# Antibody mutations against a HicA-family toxin

The target is a bacterial addiction module toxin of the HicA family: MLTDSREIIRRLEREGWALVRSKGSHRQYKHPTKVGRITVAHPKKNIPPKTAADIYRQAGWPKD

The starting antibody Fv, with heavy (H:) and light (L:) chains each numbered sequentially and target residues left unprefixed: VH: QVQLVQSGAEVKKPGSSVKVSCKASGGSFSKYPVSWVRQAPGQGLEWMGGIIFKYRIVNYAQKFQGRVTITADESTSTAYMELSSLRSEDTAVYYCARRSDDLPLFGLGVWGQGTTVTVSS VL: QSVLTQPPSVSEAPRQRVTISCSGSSSNVVLDSVNWYQQLPGKAPKLLIYYANERPSGVSDRFSGSKSGTSASLAISGLQSEDEADYYCAALEFEPWALVFGGGTQLTVL

Predicted starting complex, target first:
Amino acid sequence: MLTDSREIIRRLEREGWALVRSKGSHRQYKHPTKVGRITVAHPKKNIPPKTAADIYRQAGWPKD
Amino acid sequence: QVQLVQSGAEVKKPGSSVKVSCKASGGSFSKYPVSWVRQAPGQGLEWMGGIIFKYRIVNYAQKFQGRVTITADESTSTAYMELSSLRSEDTAVYYCARRSDDLPLFGLGVWGQGTTVTVSS
Amino acid sequence: QSVLTQPPSVSEAPRQRVTISCSGSSSNVVLDSVNWYQQLPGKAPKLLIYYANERPSGVSDRFSGSKSGTSASLAISGLQSEDEADYYCAALEFEPWALVFGGGTQLTVL
Repeated sequence: MLTDSREIIRRLEREGWALVRSKGSHRQYKHPTKVGRITVAHPKKNIPPKTAADIYRQAGWPKD
Repeated sequence: QVQLVQSGAEVKKPGSSVKVSCKASGGSFSKYPVSWVRQAPGQGLEWMGGIIFKYRIVNYAQKFQGRVTITADESTSTAYMELSSLRSEDTAVYYCARRSDDLPLFGLGVWGQGTTVTVSS
Repeated sequence: QSVLTQPPSVSEAPRQRVTISCSGSSSNVVLDSVNWYQQLPGKAPKLLIYYANERPSGVSDRFSGSKSGTSASLAISGLQSEDEADYYCAALEFEPWALVFGGGTQLTVL
């Protein structure tokens, strides 16, 4: 499971998620065909496992 | 280093279609979005649409919806843009451009040389 | 009409500093993700700035970007004759999803 915000953001953008708002250290992403908004703390090397799992769920990523 | 090489100039009649190719050398299109951008003579840049081939995500600018088809062939590392029902206003240079690893989704860091399409009667 | 507004032209003397503005006219335009492109005559565009103020590898630190409110700016310091070009801002517009370019700014170095 990815916990580095740079790697999480790289995967989000590769899959079509785009930055729609930046406030402080928090970045919000939306997708053209998927519902919802994903918030990622950036830069952050070690996103807490529960938070990373929530990002995985919102992005539709399997927990591998 | 990735380069994008586009097909050659085309002269077309109104009402016909054009299909422009964009081949990546030194890399694959499968994980990088490709955008198509055109520029009419003396005019600004205009985004037409883009594709993330691996995820089969295609998005078109509303102005071109219904006339543009963007596809890709991973086996040849080539993207295509087809524009139908051509009009004289479609005379332009057509560019392909692509995101690279360190850039955001619409950070177009690699550009093809451009393909001139002339639509004349 | 473009949702991103740029001045049609700017000019400034060599070695000086110039700024080019880019103003959003719609709440759907994402200025936090604004990009800037340089287009030399007869050439494809080149990315100068992404995420409003970040430079790709290989872009001179003479180019810088900023954002405030509904406006973004590109600044070019130490102007050289080689900087004469058209400059475009671009940003994501959502609903509908599109990349939007500003109308472009022609820079003349006098």

All structures and outcomes here are predicted by computation, and none has been measured.

## Mutant 1

H:Y55N + L:L92S is expected to leave affinity about the same. A CDR-H2 aromatic and a CDR-L3 leucine both become small and polar. Neither the mutant nor the starting design docks reliably, so no contacts can be compared.

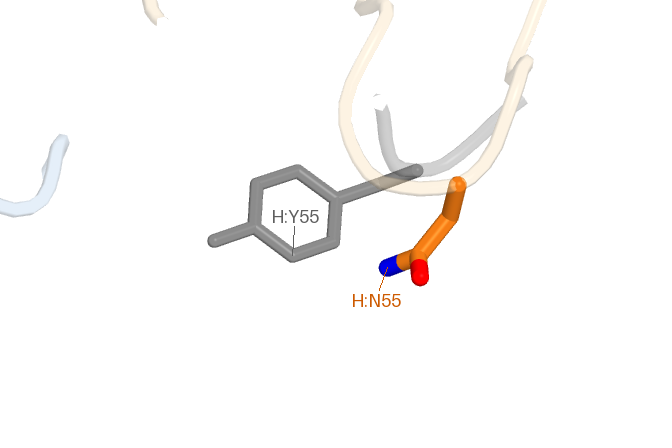
H:Y55N, with the old binder overlaid on the new pose, shows the old side chain in gray and the new in orange; target residues, blue in close-ups, are too distant to appear. The close-ups each come from a single predicted structure, whose polar contacts are dashed; some don't hold up in repeat predictions, and the text doesn't count them.

## Mutant 2

For L:N53D, no real change in affinity is expected. The mutation adds a negative charge to CDR-L2 with little change in shape, and the binding mode remains uncertain.

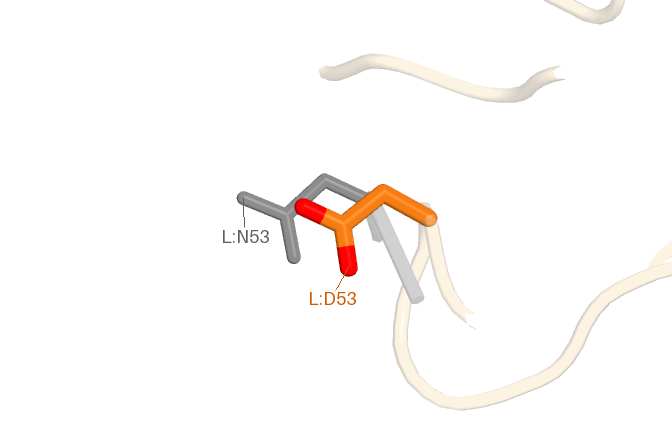
L:N53D is shown with no target residue near enough to draw.

## Mutant 3

H:I52R + H:R99G is expected to have little effect on affinity. The complex does take a definable shape, in which H:R52 in CDR-H2 hydrogen-bonds to the backbone of the target's helical R14, while H:G99 in CDR-H3 finds no lasting partner. The starting design remains the best design so far.

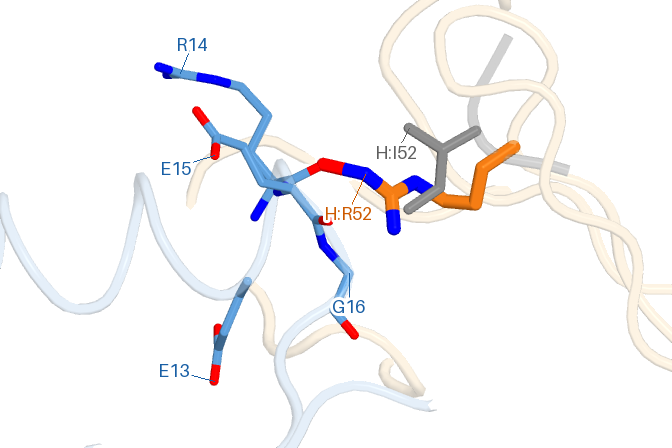
H:I52R lies beside target residues E13, R14, E15 and G16.

## Mutant 4

L:W97T is expected to reduce affinity. Threonine offers far less surface than the CDR-L3 tryptophan, so lost packing is plausible, though neither design docks well enough to show it.

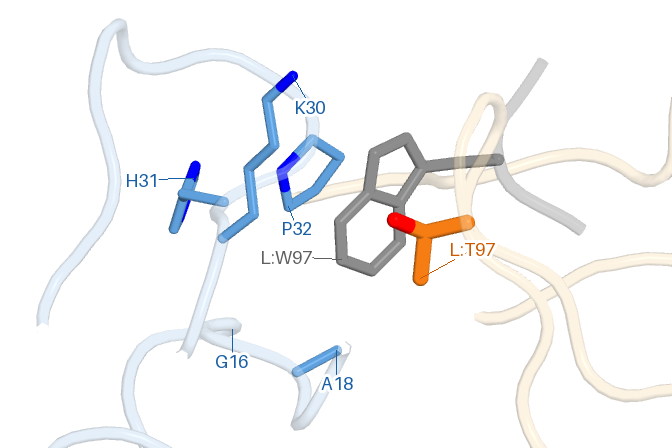
L:W97T appears with target residues G16, A18, K30, H31 and P32.

## Mutant 5

With H:I52L + H:F106S + L:V29I, expected affinity hardly moves. Conservative hydrophobic swaps in CDR-H2 and CDR-L1 accompany the loss of a CDR-H3 ring, and the antibody's placement stays unresolved.

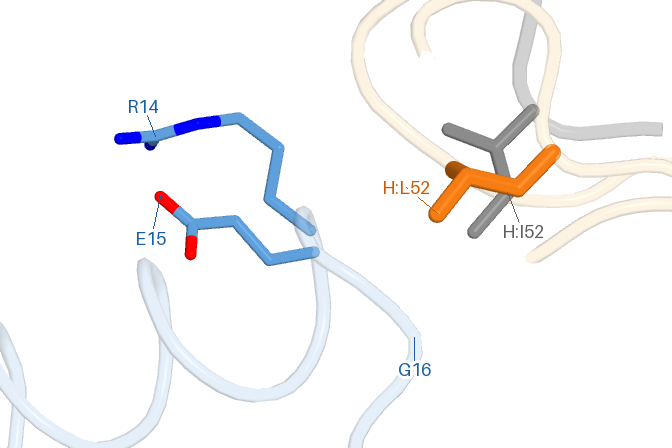
H:I52L is drawn near target residues R14, E15 and G16.

## Mutant 6

H:L103D + L:D32N is expected to reduce affinity. CDR-H3 trades a hydrophobic side chain for an acid, while CDR-L1 loses a charge. Without a dependable complex, the cause is unclear.

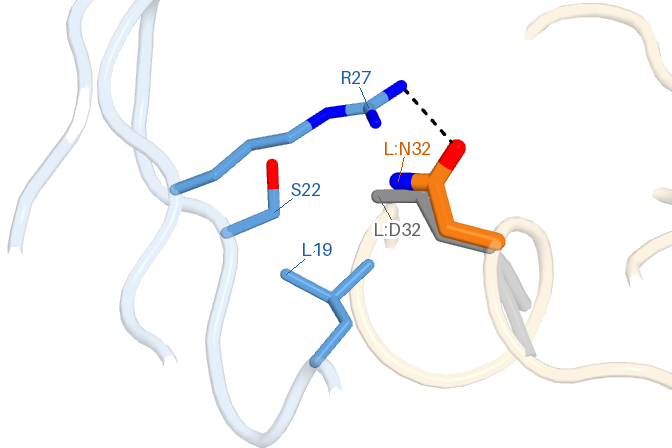
L:D32N appears with target residues L19, S22 and R27, the old binder overlaid on the new pose.

## Mutant 7

H:I52P + H:D101P is expected to make little difference to affinity. Prolines restrict the backbone, here in CDR-H2 and CDR-H3, but no clear binding mode emerges.

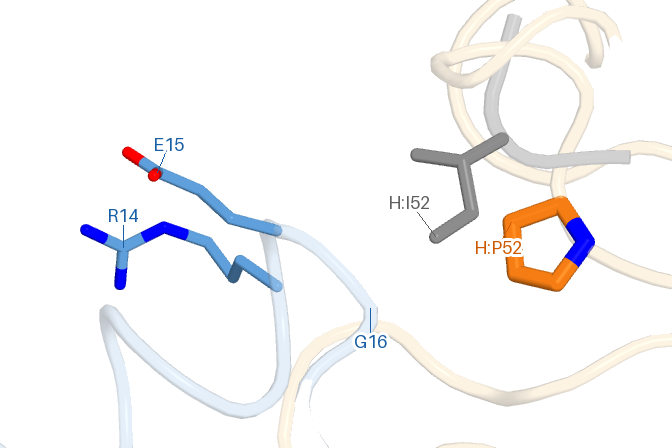
H:I52P sits near target residues R14, E15 and G16.

## Mutant 8

Affinity is expected to stay level with H:Y55K. This mutant can be placed on the target, but its flexible CDR-H2 lysine makes no persistent contact.

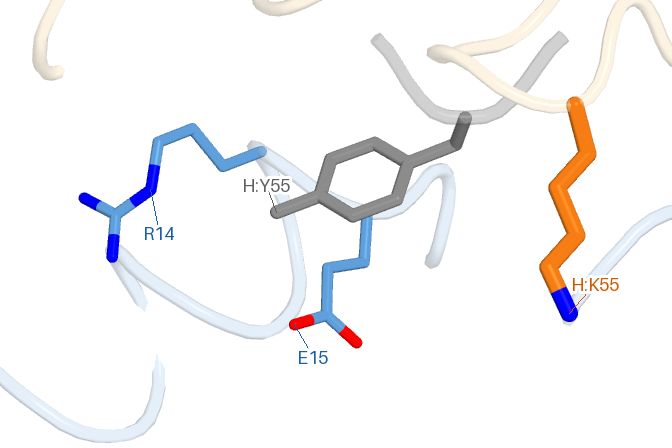
H:Y55K is shown with target residues R14 and E15.

## Mutant 9

H:L105V + L:Y51F is expected to reduce affinity. A CDR-H3 side chain shortens and a CDR-L2 ring loses its hydroxyl. Docking is too uncertain to explain the decline.

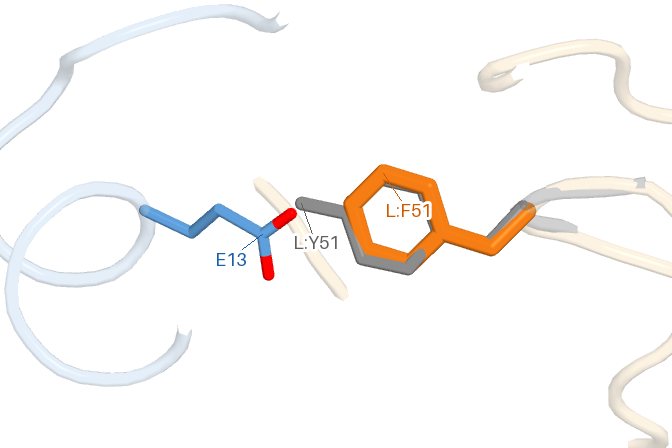
L:Y51F appears beside target residue E13, with the old binder overlaid on the new pose.

## Mutant 10

H:P104Y + H:L105H is expected to leave affinity essentially unchanged. CDR-H3 now meets the target helix, with H:Y104 resting against R10 and the backbone of H:H105 hydrogen-bonding to E13. These contacts bring no overall advantage, and the starting design is kept.

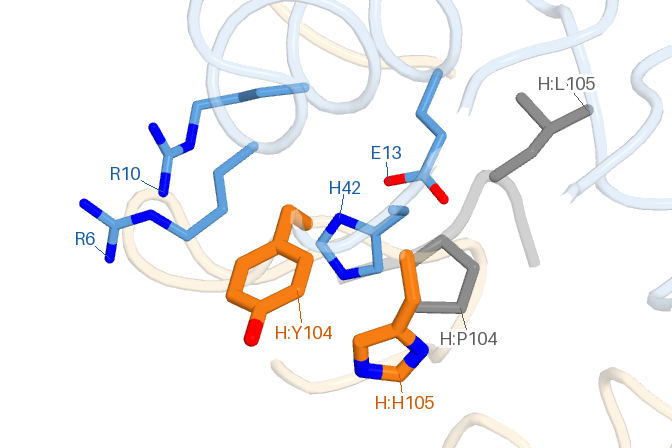
H:P104Y + H:L105H is drawn with target residues R6, R10, E13 and H42, the old binder overlaid on the new pose.

## Mutant 11

L:Y51D + L:F94V is expected to enhance affinity, and it becomes the best design so far. Where the parent has no settled placement, L:D51 in CDR-L2 now forms a salt bridge with R27 and lies against L19, both on target strands. It also approaches the like-charged E13, a repulsion the salt bridge may offset. L:V94 in CDR-L3 only grazes V20. The aspartate looks the likelier contributor, but neither mutation is tested alone.

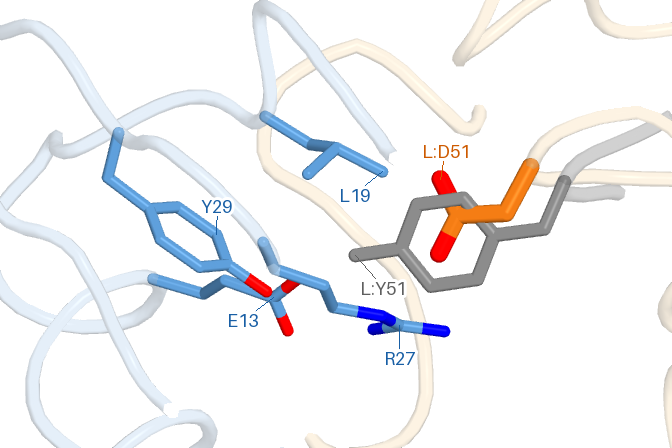
L:Y51D is shown among target residues E13, L19, R27 and Y29.

## Mutant 12

No net change in affinity is expected from H:K31E + L:D32I + L:E95D. In CDR-H1, H:E31 gains a salt bridge with R14, where lysine had no stable contact. H:N59 also comes to rest on P32.

In CDR-L1, L:I32 keeps the packing against R21 and S22 and adds L19, but it cannot make aspartate's hydrogen bond to the S22 backbone. Neighboring L:S33 loses both its hydrogen bond and its packing with L19. In CDR-L3, the shorter L:D95 merely brushes K30, where glutamate formed a salt bridge. Gains and losses seem to cancel, and mutant 11 is retained.

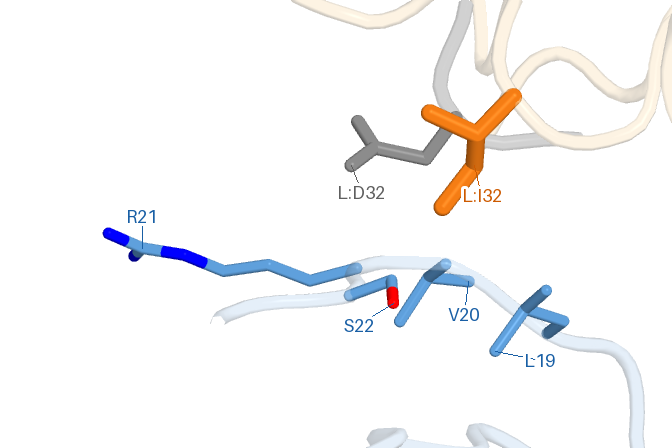
L:D32I faces target residues L19, V20, R21 and S22.

## Mutant 13

H:D101E is expected to leave affinity much as it is. The longer CDR-H3 acid exchanges a glancing contact with R10 for one with R14. It forms no salt bridge, which may be why the extra reach brings nothing.

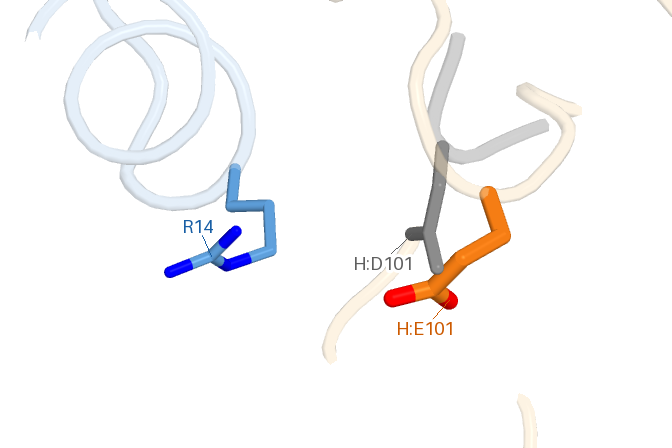
H:D101E is drawn beside target residue R14.

## Mutant 14

H:Y55V + H:L103G + L:S33D is expected to reduce affinity sharply, and the complex is no longer reliably placed. In the parent, H:Y55 lies against E15, H:L103 skims E13, and L:S33 both contacts L19 and hydrogen-bonds to its backbone. Aspartate may be a poor substitute for serine as a backbone partner, and the two smaller heavy-chain residues offer less surface. Their separate effects are unknown.

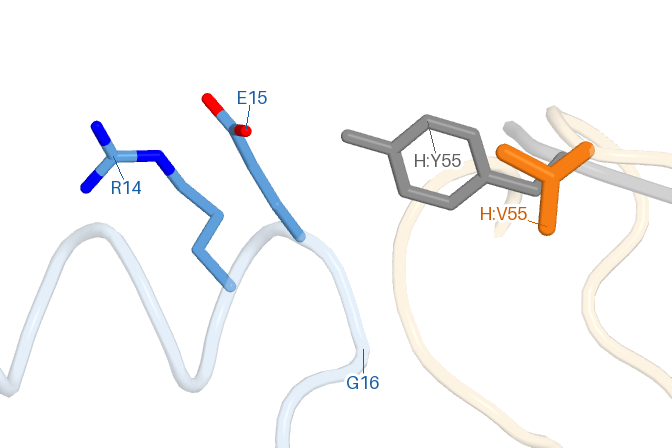
H:Y55V appears with target residues R14, E15 and G16, the mutant overlaid on the earlier design's pose.

## Mutant 15

H:I52L + H:Y55P + L:P96S is expected to enhance affinity, and all three mutations are carried forward. H:L52 settles against E15 and G16, where the target helix gives way to a loop, whereas isoleucine had no consistent contact. H:P55 trades tyrosine's packing on E15 for light contact with E15 and H31. Position 96 of CDR-L3 has no lasting contact before or after.

A better CDR-H2 fit is plausible. However, H:I52L also appears in mutant 5 without a net gain, so any benefit may depend on the accompanying residues.

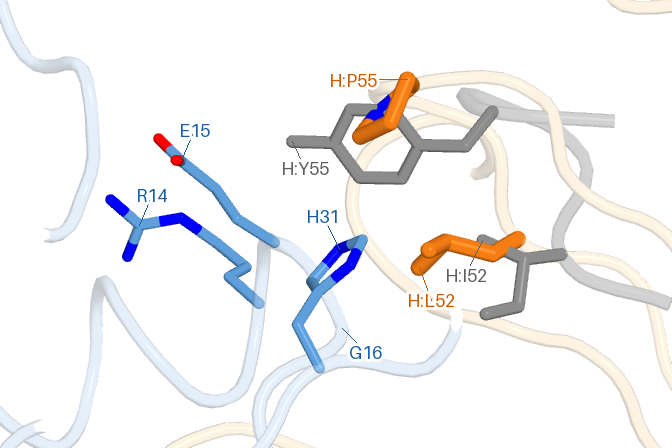
H:I52L + H:Y55P is shown with target residues R14, E15, G16 and H31.

## Mutant 16

H:D102W + H:L103V + L:D32I is expected to reduce affinity. In CDR-H3, H:W102 turns a marginal contact with R10 into real packing, while H:V103 touches E13 as faintly as leucine did. L:I32 again adds contact with L19 but gives up the hydrogen bond to the S22 backbone. L:S33 loses its hold on L19, as in mutant 12, and L:D51 also slips off that residue. The repeated pattern suggests that isoleucine disturbs the light chain's fit along this strand, though it is never tested alone.

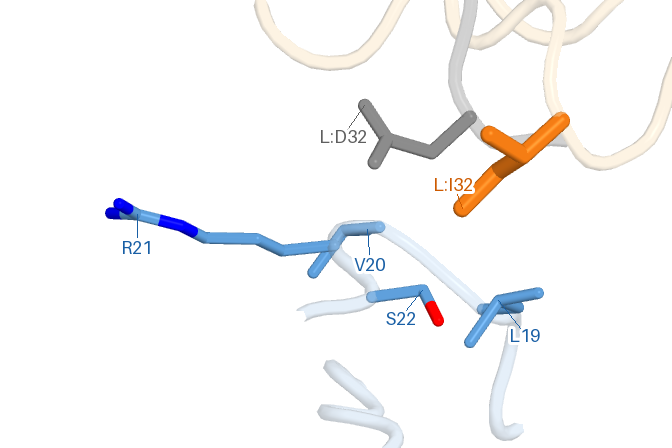
L:D32I is drawn against target residues L19, V20, R21 and S22.

## Mutant 17

H:P33A is expected to enhance affinity greatly, and it is kept. Neither proline nor alanine at this CDR-H1 position makes sustained contact with the target, so the effect appears indirect. H:D101 gains a salt bridge with R14 and H:P55 rests more firmly on E15, although H:L52 leaves G16. Removing the proline ring may let the neighboring loops settle against the helix.

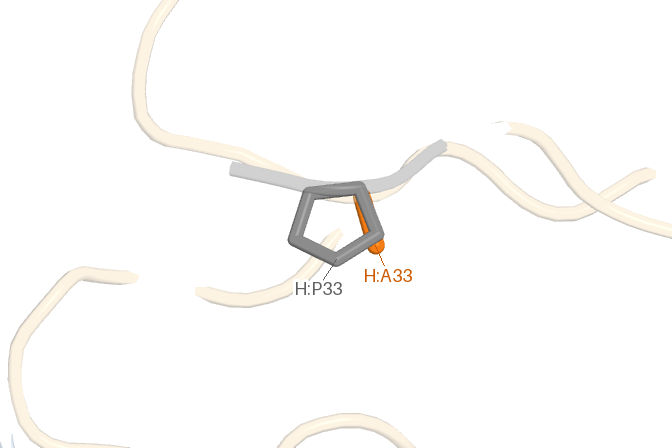
H:P33A is shown with no target residue within drawing range.

## The final design

Mutant 17 is the best overall, carrying H:P33A + H:I52L + H:Y55P + L:Y51D + L:F94V + L:P96S. Its predicted affinity is far above that of the starting design, though the interface is modelled with only moderate confidence.

Final sequence: VH: QVQLVQSGAEVKKPGSSVKVSCKASGGSFSKYAVSWVRQAPGQGLEWMGGILFKPRIVNYAQKFQGRVTITADESTSTAYMELSSLRSEDTAVYYCARRSDDLPLFGLGVWGQGTTVTVSS VL: QSVLTQPPSVSEAPRQRVTISCSGSSSNVVLDSVNWYQQLPGKAPKLLIYDANERPSGVSDRFSGSKSGTSASLAISGLQSEDEADYYCAALEVESWALVFGGGTQLTVL

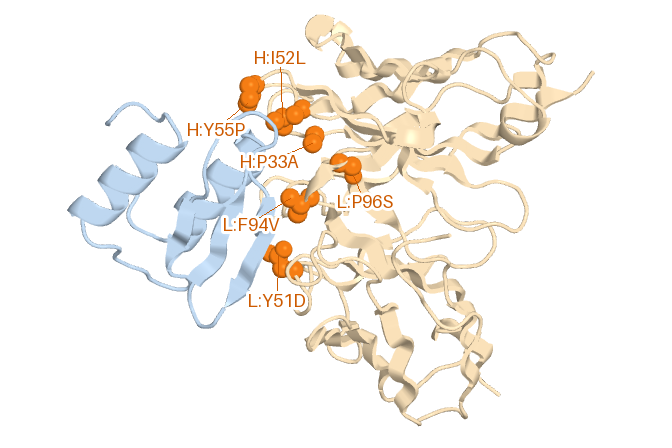
The final complex shows the target in pale blue, the binder in pale orange and the side chains that differ from the start as orange spheres.

## What the target wants from a binder

The predictions favor acids that reach the target's arginines, with L:D51 pairing with R27 and H:D101 with R14. Along the L19–S22 strand, they favor small polar residues that hydrogen-bond to the backbone: L:S33 at L19 and L:D32 at S22.

Nonpolar packing completes the modelled interface. The large ring of L:W97 covers A18, K30, H31 and P32, which may explain the predicted cost of threonine there. H:L52 and H:P55 meet E15, H:L105 meets G16, H:I57 meets P32, and L:V30 meets V20, while H:K31 lies against R14. Alanine is favored over proline at H:33, the one gain traced to a single mutation.

The predictions argue against shrinking L:W97 and, less directly, against isoleucine at L:32 or aspartate at L:33. New contacts with the helix bring no predicted gain in the mutants that also lose the light chain's hydrogen bonds to the strand.